Designing a minibinder against PTS sugar transporter subunit IIB

Target, the Entomospira PTS sugar transporter subunit IIB: MLRILLTCSGGMSSAMVVNALIKEGKNRGLEIESKAVGTADVAKELDSSKWDGILVAPQVRHMLDGLRPTAESHGVPIVAIKPQAYSPLGAKFLMEHLKEMNLID

Starting minibinder, 82 residues: MSEEARRRARELLEEFRADILRAYPDIDDEERLALEEFLDGLEADFEHEVERQGRSADEVLAQLEAFMEEWRAWVREEERRR

Computed backbone of the complex, before any changes:
């Protein structure tokens, strides 16, 4: 089970990306648990649950530097995802991000 | 938020839809539906950033344009690698 937190501005676009990531994991025989939260909720999520990685949606890419100290203090890798990964058709690019984060082979 | 800003956001997302469909010409009906829901979500995200988070509409539009341009650059790179 791999737990991936997506941080976003909120809204339906992030839900579609989360669903695509979970589906792609299933297609590869990997169980992925994921959800999207606003950037203000990231610290709370890291305090209350164990997360393996954080993906930063393009709309809130400008928040990455502010979130990085919090992620590092919990030992959780955090990256901004590439635009082509942020769509219902881009789940394989999300998996490439996870590989680059050393979370999958 | 002004009607002009809302109209501009919709225009950008229509351009993005066209770019995506050009890059994925073999998209099936289920994928097409997911793409449409995703694009509706991007429009809602824009409205949320401006109306609920108080960001400048011009700033959020520029962010959307930059996102689309990075995507287009990626498509050109992929075509070169083939």
């Amino acid at each position: 089970m791999l737990r991936i937190l997506l941080t976003c501005s909120g809204g339906m676009s992030s839900a579609m990306v989360v669903n695509a990531l979970i589906k792609e994991g299933k297609n590869r025989g990997l169980e992925i648990e994921s959800k999207a939260v606003g950037t203000a909720d990231v610290a709370k999520e890291l305090d209350s649950s164990k997360w393996d990685g954080i993906l930063v949606a393009p709309q809130v890419r400008h928040m990455l530097d502010g979130l990085r100290p919090t992620a590092e203090s919990h030992g959780v890798p955090i990256v901004a995802i590439k635009p082509q990964a942020y769509s219902p058709l881009g789940a394989k690019f999300l998996m490439e991000h996870l590989k680059e984060m050393n979370l999958i082979d | 938020m002004s009607e002009e800003a809302r109209r501009r956001a919709r225009e950008l997302l229509e351009e993005f839809r066209a770019d995506i469909l050009r890059a994925y010409p073999d998209i099936d009906d289920e994928e097409r539906l997911a793409l449409e829901e995703f694009l509706d979500g991007l429009e809602a995200d824009f409205e949320h950033e401006v109306e609920r988070q108080g960001r400048s509409a011009d700033e959020v539009l520029a962010q959307l344009e930059a996102f689309m341009e990075e995507w287009r650059a990626w498509v050109r790179e992929e075509e070169r690698r083939r």

The binder's second helix lies along the target's Ser9 to Val17 segment and reaches its Tyr86 to Leu89 loop. Its third helix meets target Pro58, Gln59, Arg61, Pro83, Gln84 and Phe93. All structures and outcomes here are computed predictions, and none was measured. Each variant makes substitutions in the binder, building on the best design so far, and they carry forward only where stated.

1. Binder Asp45 touches target Gly10 and hydrogen-bonds to Ser13, while binder Glu70 forms a salt bridge with target Arg61 and rests on Pro83. What do Asp45Tyr and Glu70Gln do together? Result: They are predicted to diminish binding sharply, and the binder cannot be placed reliably. Crowding by tyrosine or loss of either negative charge could be responsible.

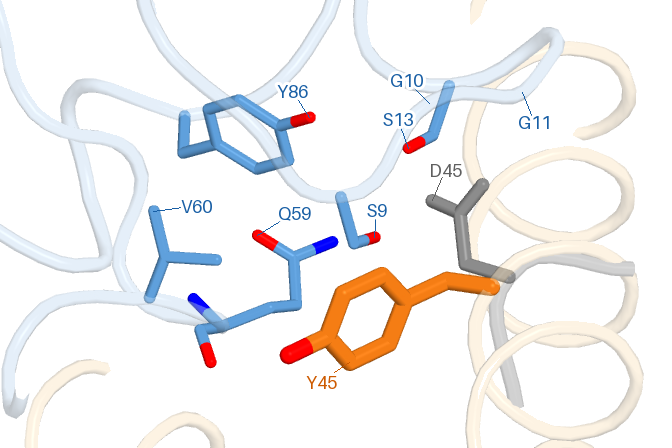
Asp45Tyr laid onto the earlier pose, with the old side chain gray, the new one orange, and target residues including Gly10, Ser13 and Gln59 blue. Each close-up shows one of several predicted models, with close polar atoms joined by dashes; the description keeps to bonds found in a majority of the models.

2. Binder Phe38, on the second helix, sits among target Ser13, Met16, Val17, Tyr86, Ser87 and Pro88. How does Phe38Leu fare? Result: This substitution is predicted to diminish binding. Leucine reaches only Met16 and Tyr86, and binder Ile27 leaves target Leu89, although binder Gln63 gains a hydrogen bond to the target's Pro58 backbone. The larger ring probably fills this hollow better.

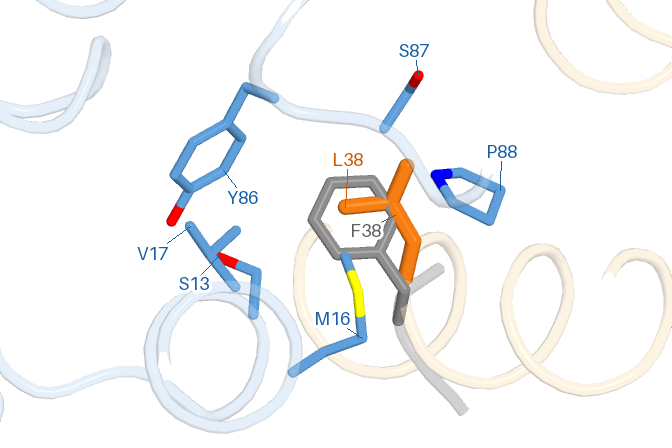
Phe38Leu among target Met16, Val17, Tyr86 and Pro88.

3. Asp45Asn alters the binder's hydrogen-bond partner for target Ser13, and Arg55Glu alters a loop residue with no lasting target contact. What follows? Result: Binding is predicted to diminish greatly, with no dependable pose. Asparagine is nearly the shape of aspartate, so the charge may matter, but the loop's charge reversal could also contribute.

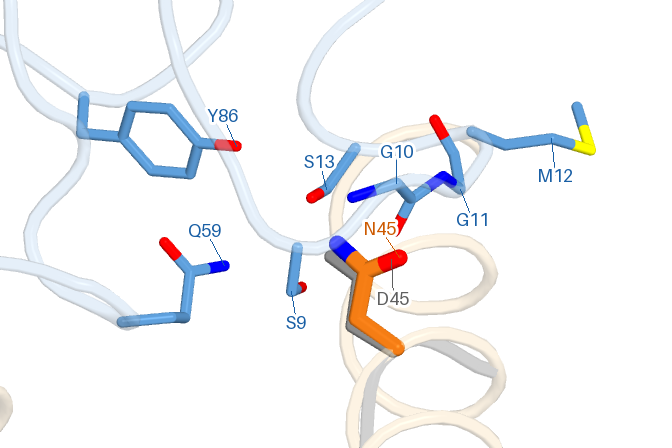
Asp45Asn laid onto the earlier pose, near target Gly11, Met12 and Ser13.

4. On the binder's second helix, Glu31 touches target Leu89 and Leu42 touches target Ser13. What is the effect of Glu31Asp with Leu42Glu? Result: The pair is predicted to diminish binding severely, leaving the complex's arrangement uncertain. Burying a charge in place of leucine may be costly, though shortening residue 31 could matter too.

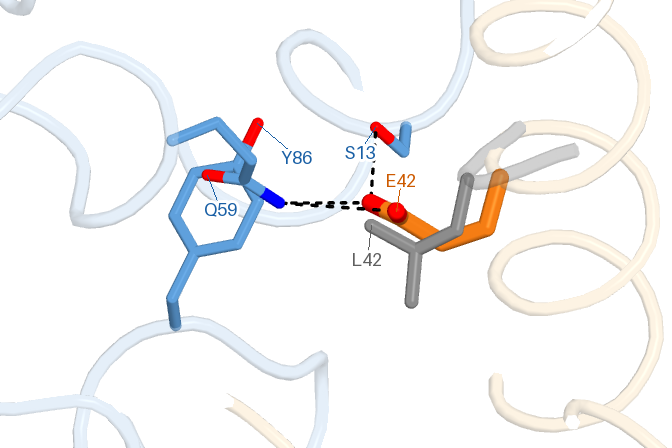
Leu42Glu beside target Ser13, Gln59 and Tyr86.

5. Binder Glu37 lies against target Met16, and binder Glu49 against target Ser9. How does a variant with Glu37Gln and Glu49Val compare? Result: It is predicted to diminish binding. Both new side chains only graze those partners. Valine's shorter reach and poorer fit to a helix offer one possible explanation.

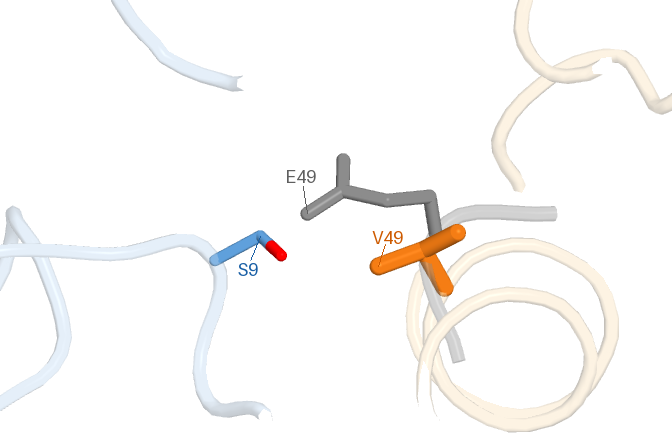
Glu49Val beside target Ser9.

6. Binder Ile27, in a loop, contacts target Leu89, while binder Gly41, on the second helix, just brushes target Met12 and Ser13. What about Ile27Asp with Gly41Ser? Result: Together they are predicted to diminish binding. Ser41 settles against Met12 and Ser13, and binder Asp45 reaches target Gly11. However, Asp27 loses Leu89 and binder Glu49 loses target Ser9, which may outweigh the gains.

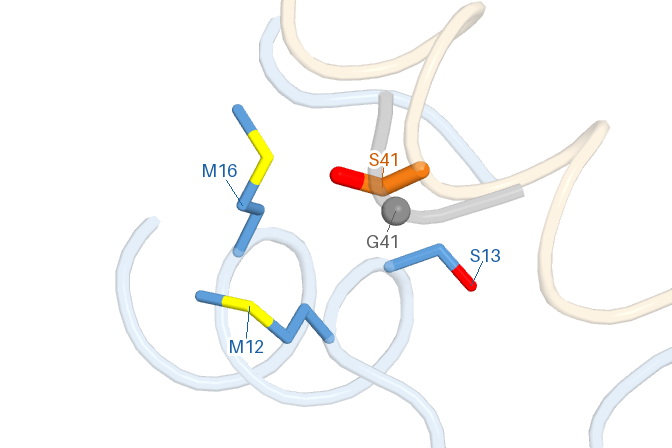
Gly41Ser near target Met12, Ser13 and Met16.

7. On the third helix, binder Gln63 hydrogen-bonds to the target's Gln59 backbone, and binder Phe67 nestles against target Pro58, Pro83 and Tyr86. What happens with Gln63Tyr and Phe67Glu? Result: This variant is predicted to diminish binding greatly, and no trustworthy pose emerges. A carboxylate probably suits those rings poorly, and tyrosine may not reproduce glutamine's bond.

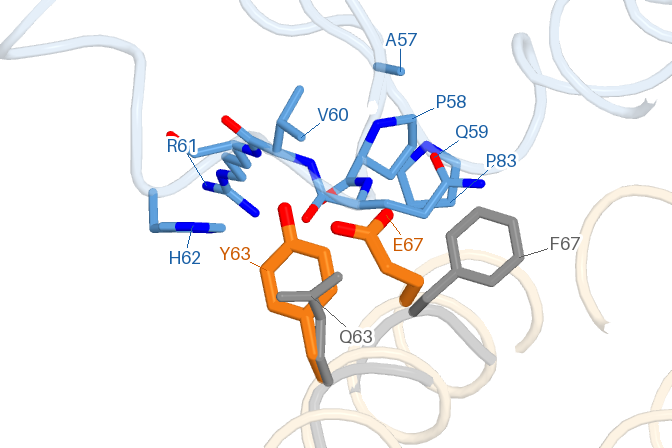
Gln63Tyr and Phe67Glu laid onto the earlier pose, near target Pro58, Gln59, His62 and Pro83.

8. Arg55Tyr changes the binder loop residue that lacks a steady partner, and Glu70Val replaces the partner of target Arg61. How does binding respond? Result: It is predicted to diminish steeply, and the binder's placement becomes unclear. Losing the salt bridge is the likelier cause, although this variant does not isolate it.

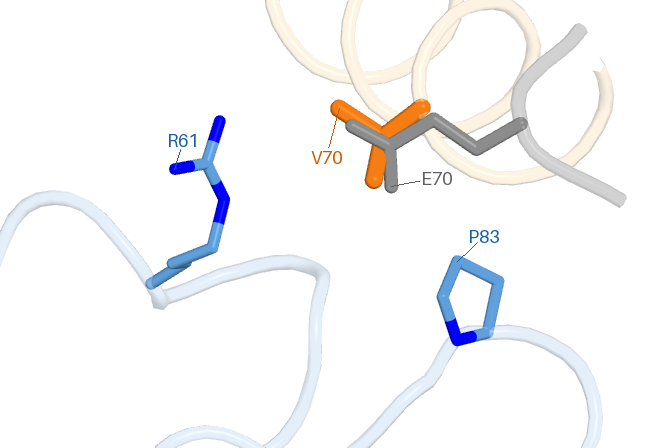
Glu70Val beside target Arg61 and Pro83.

9. Binder Ala34, on the second helix, rests on target Pro88. What does Ala34Glu do? Result: The substitution is predicted to diminish binding. Glu34 keeps Pro88 and adds a salt bridge to target Lys23, but binder Phe38 loses target Met16. A new ion pair may not repay the disturbed packing nearby.

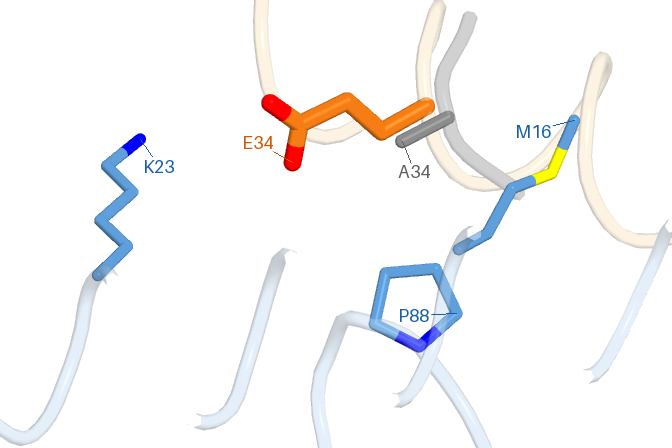
Ala34Glu with target Met16, Lys23 and Pro88.

10. Binder Glu37 touches target Met16, whereas binder Asp58, on the third helix, has no regular target contact. What comes of Glu37Arg with Asp58Glu? Result: The pair is predicted to boost binding, and both carry forward. Arg37 still touches Met16, Glu58 finds no steady target partner, and binder His48 now meets target Gly10. These contacts do not clearly explain the gain.

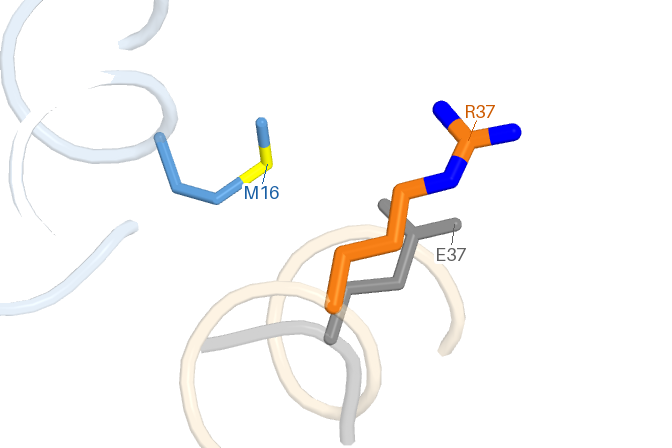
Glu37Arg beside target Met16.

11. Binder Gln63 and Glu70 began as partners of target Gln59 and Arg61, respectively. How do Gln63Lys and Glu70Asn fare? Result: Against the best design so far, they are predicted to diminish binding sharply, with no reliable pose. Removing an acid and adding a base may set up repulsion near Arg61.

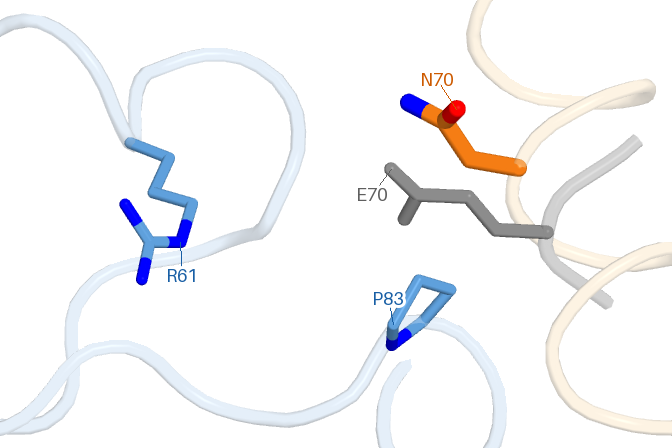
Glu70Asn beside target Arg61 and Pro83.

12. Binder Asp45 now hydrogen-bonds to the backbone of target Met12 and Ser13, and to the Ser13 side chain. What does Asp45Leu do alone? Result: It is predicted to diminish binding severely, and the pose is unresolved. A carboxylate suits the free backbone NH groups at the start of a helix, and leucine cannot accept their hydrogen bonds. A need for a compact anion here would also fit the tyrosine and asparagine variants.

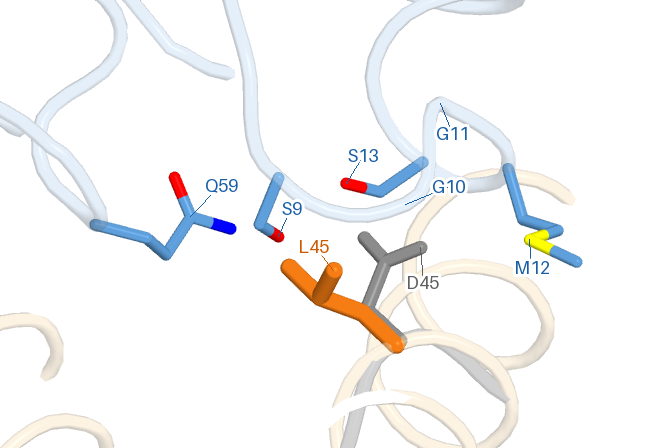
Asp45Leu laid onto the earlier pose, near target Gly11, Met12, Ser13 and Gln59.

13. Binder Trp71, on the third helix, currently leans on target Pro83. What is the effect of Trp71Phe? Result: This substitution is predicted to boost binding and is kept. Phe71 contacts target Pro83 and Gln84, and binder Gln63 gains contact with target Gln59 and a hydrogen bond to His62, while binder Arg37 leaves target Met16. The smaller ring may let the helix seat better.

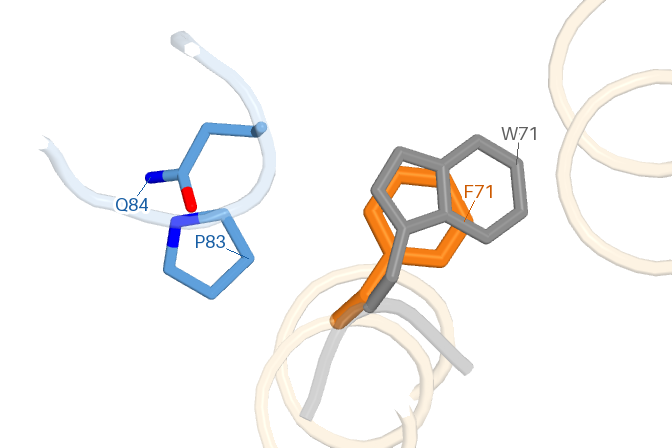
Trp71Phe beside target Pro83 and Gln84.

14. Binder Gly41 only grazes target Met12 and Ser13, and binder Glu59, on the third helix, has no persistent target contact. What do Gly41Ala and Glu59Ile bring? Result: They are predicted to boost binding, and both join the best design so far. Ala41 fits against Met12 and Ser13, while Ile59 still lacks a target partner. Binder Asp45 gains target Gly11, binder Glu49 gains target Gln59, and binder Gln53 hydrogen-bonds to the target's Ser9 backbone. Binder Ile27, Ala44 and His48 lose target Leu89, Met12 and Gly10, respectively. Alanine plausibly fills a gap and steadies the helix, but Ile59 may share the credit.

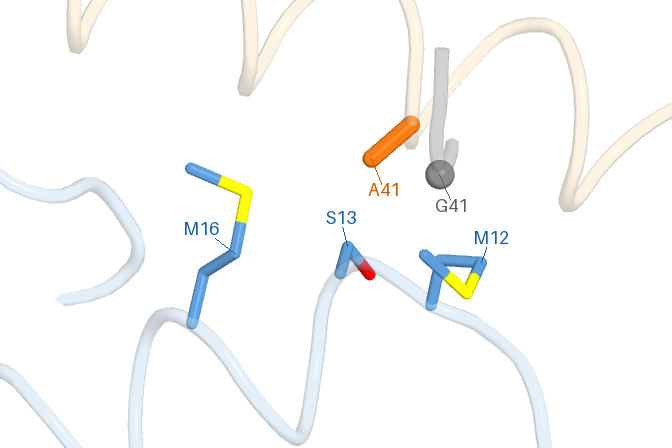
Gly41Ala near target Met12, Ser13 and Met16.

15. Binder His48 skims target Ser9 and Gly10, and binder Trp74, on the third helix, lies against target Gln84 and Phe93. What follows from His48Glu with Trp74His? Result: Binding is predicted to diminish greatly. Glu48 holds no steady contact, and His74 touches target Lys82 and Gln84 but loses Phe93. Binder Phe38 loses target Val17, and binder Asp45 and Glu49 both lose target Gln59, suggesting a shift across the interface.

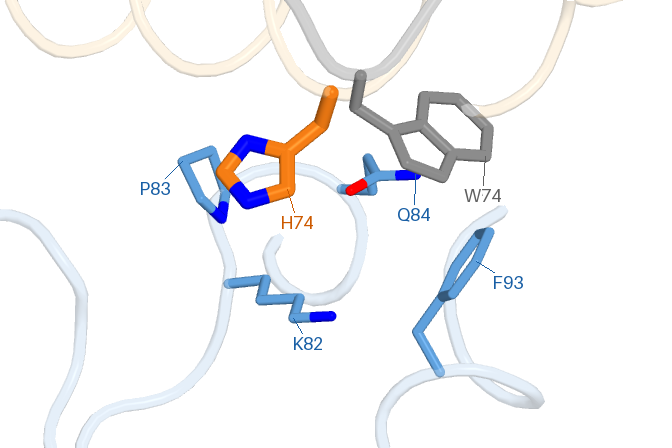
Trp74His with target Lys82, Pro83, Gln84 and Phe93.

16. Binder Met1 has no stable target contact. What happens when Met1Ser accompanies Trp74His, which replaces the ring against target Gln84 and Phe93? Result: This pair is also predicted to diminish binding greatly. His74 keeps both partners this time, yet the same contacts with target Val17 and Gln59 disappear. The shared Trp74His is the likely cause, though never tested alone, perhaps because a smaller, more polar ring supports the interface less well.

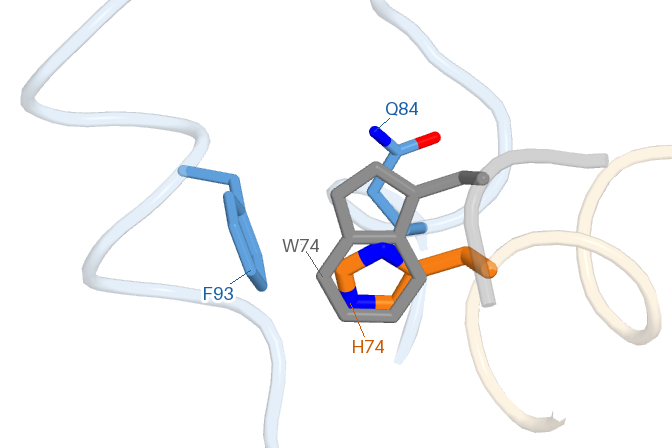
Trp74His beside target Gln84 and Phe93.

The overall best design is variant 14, which carries Glu37Arg, Gly41Ala, Asp58Glu, Glu59Ile and Trp71Phe. Together these are predicted to boost binding greatly over the start, and the interface is modelled with confidence.

Final sequence: MSEEARRRARELLEEFRADILRAYPDIDDEERLALERFLDALEADFEHEVERQGRSAEIVLAQLEAFMEEFRAWVREEERRR

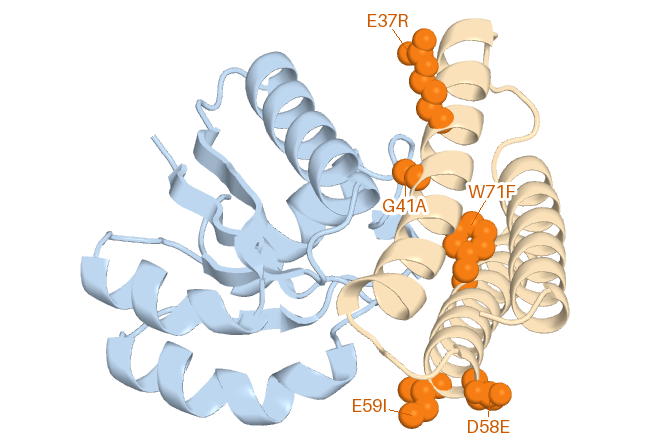
The final complex, with the target pale blue, the binder pale orange and side chains that differ from the start as orange spheres.

For this target, the predictions favor a binder with aspartate at 45, bonding to target Met12, Ser13 and Gln59. They also favor aromatic packing: phenylalanine over leucine at 38, between target Met16 and Tyr86, and phenylalanine over tryptophan at 71, against target Pro83 and Gln84.

Paired substitutions give less certain support to binder Glu70 opposite target Arg61, binder Phe67 against the target's prolines, binder Trp74 against target Phe93, and nonpolar binder Ala41 and Leu42 beside target Ser13. The predictions argue against removing the binder's acids at 45 and 70, shrinking its rings at 38 and 74, or introducing acids at its nonpolar contact positions 27, 34, 42 and 67, even where a new salt bridge forms.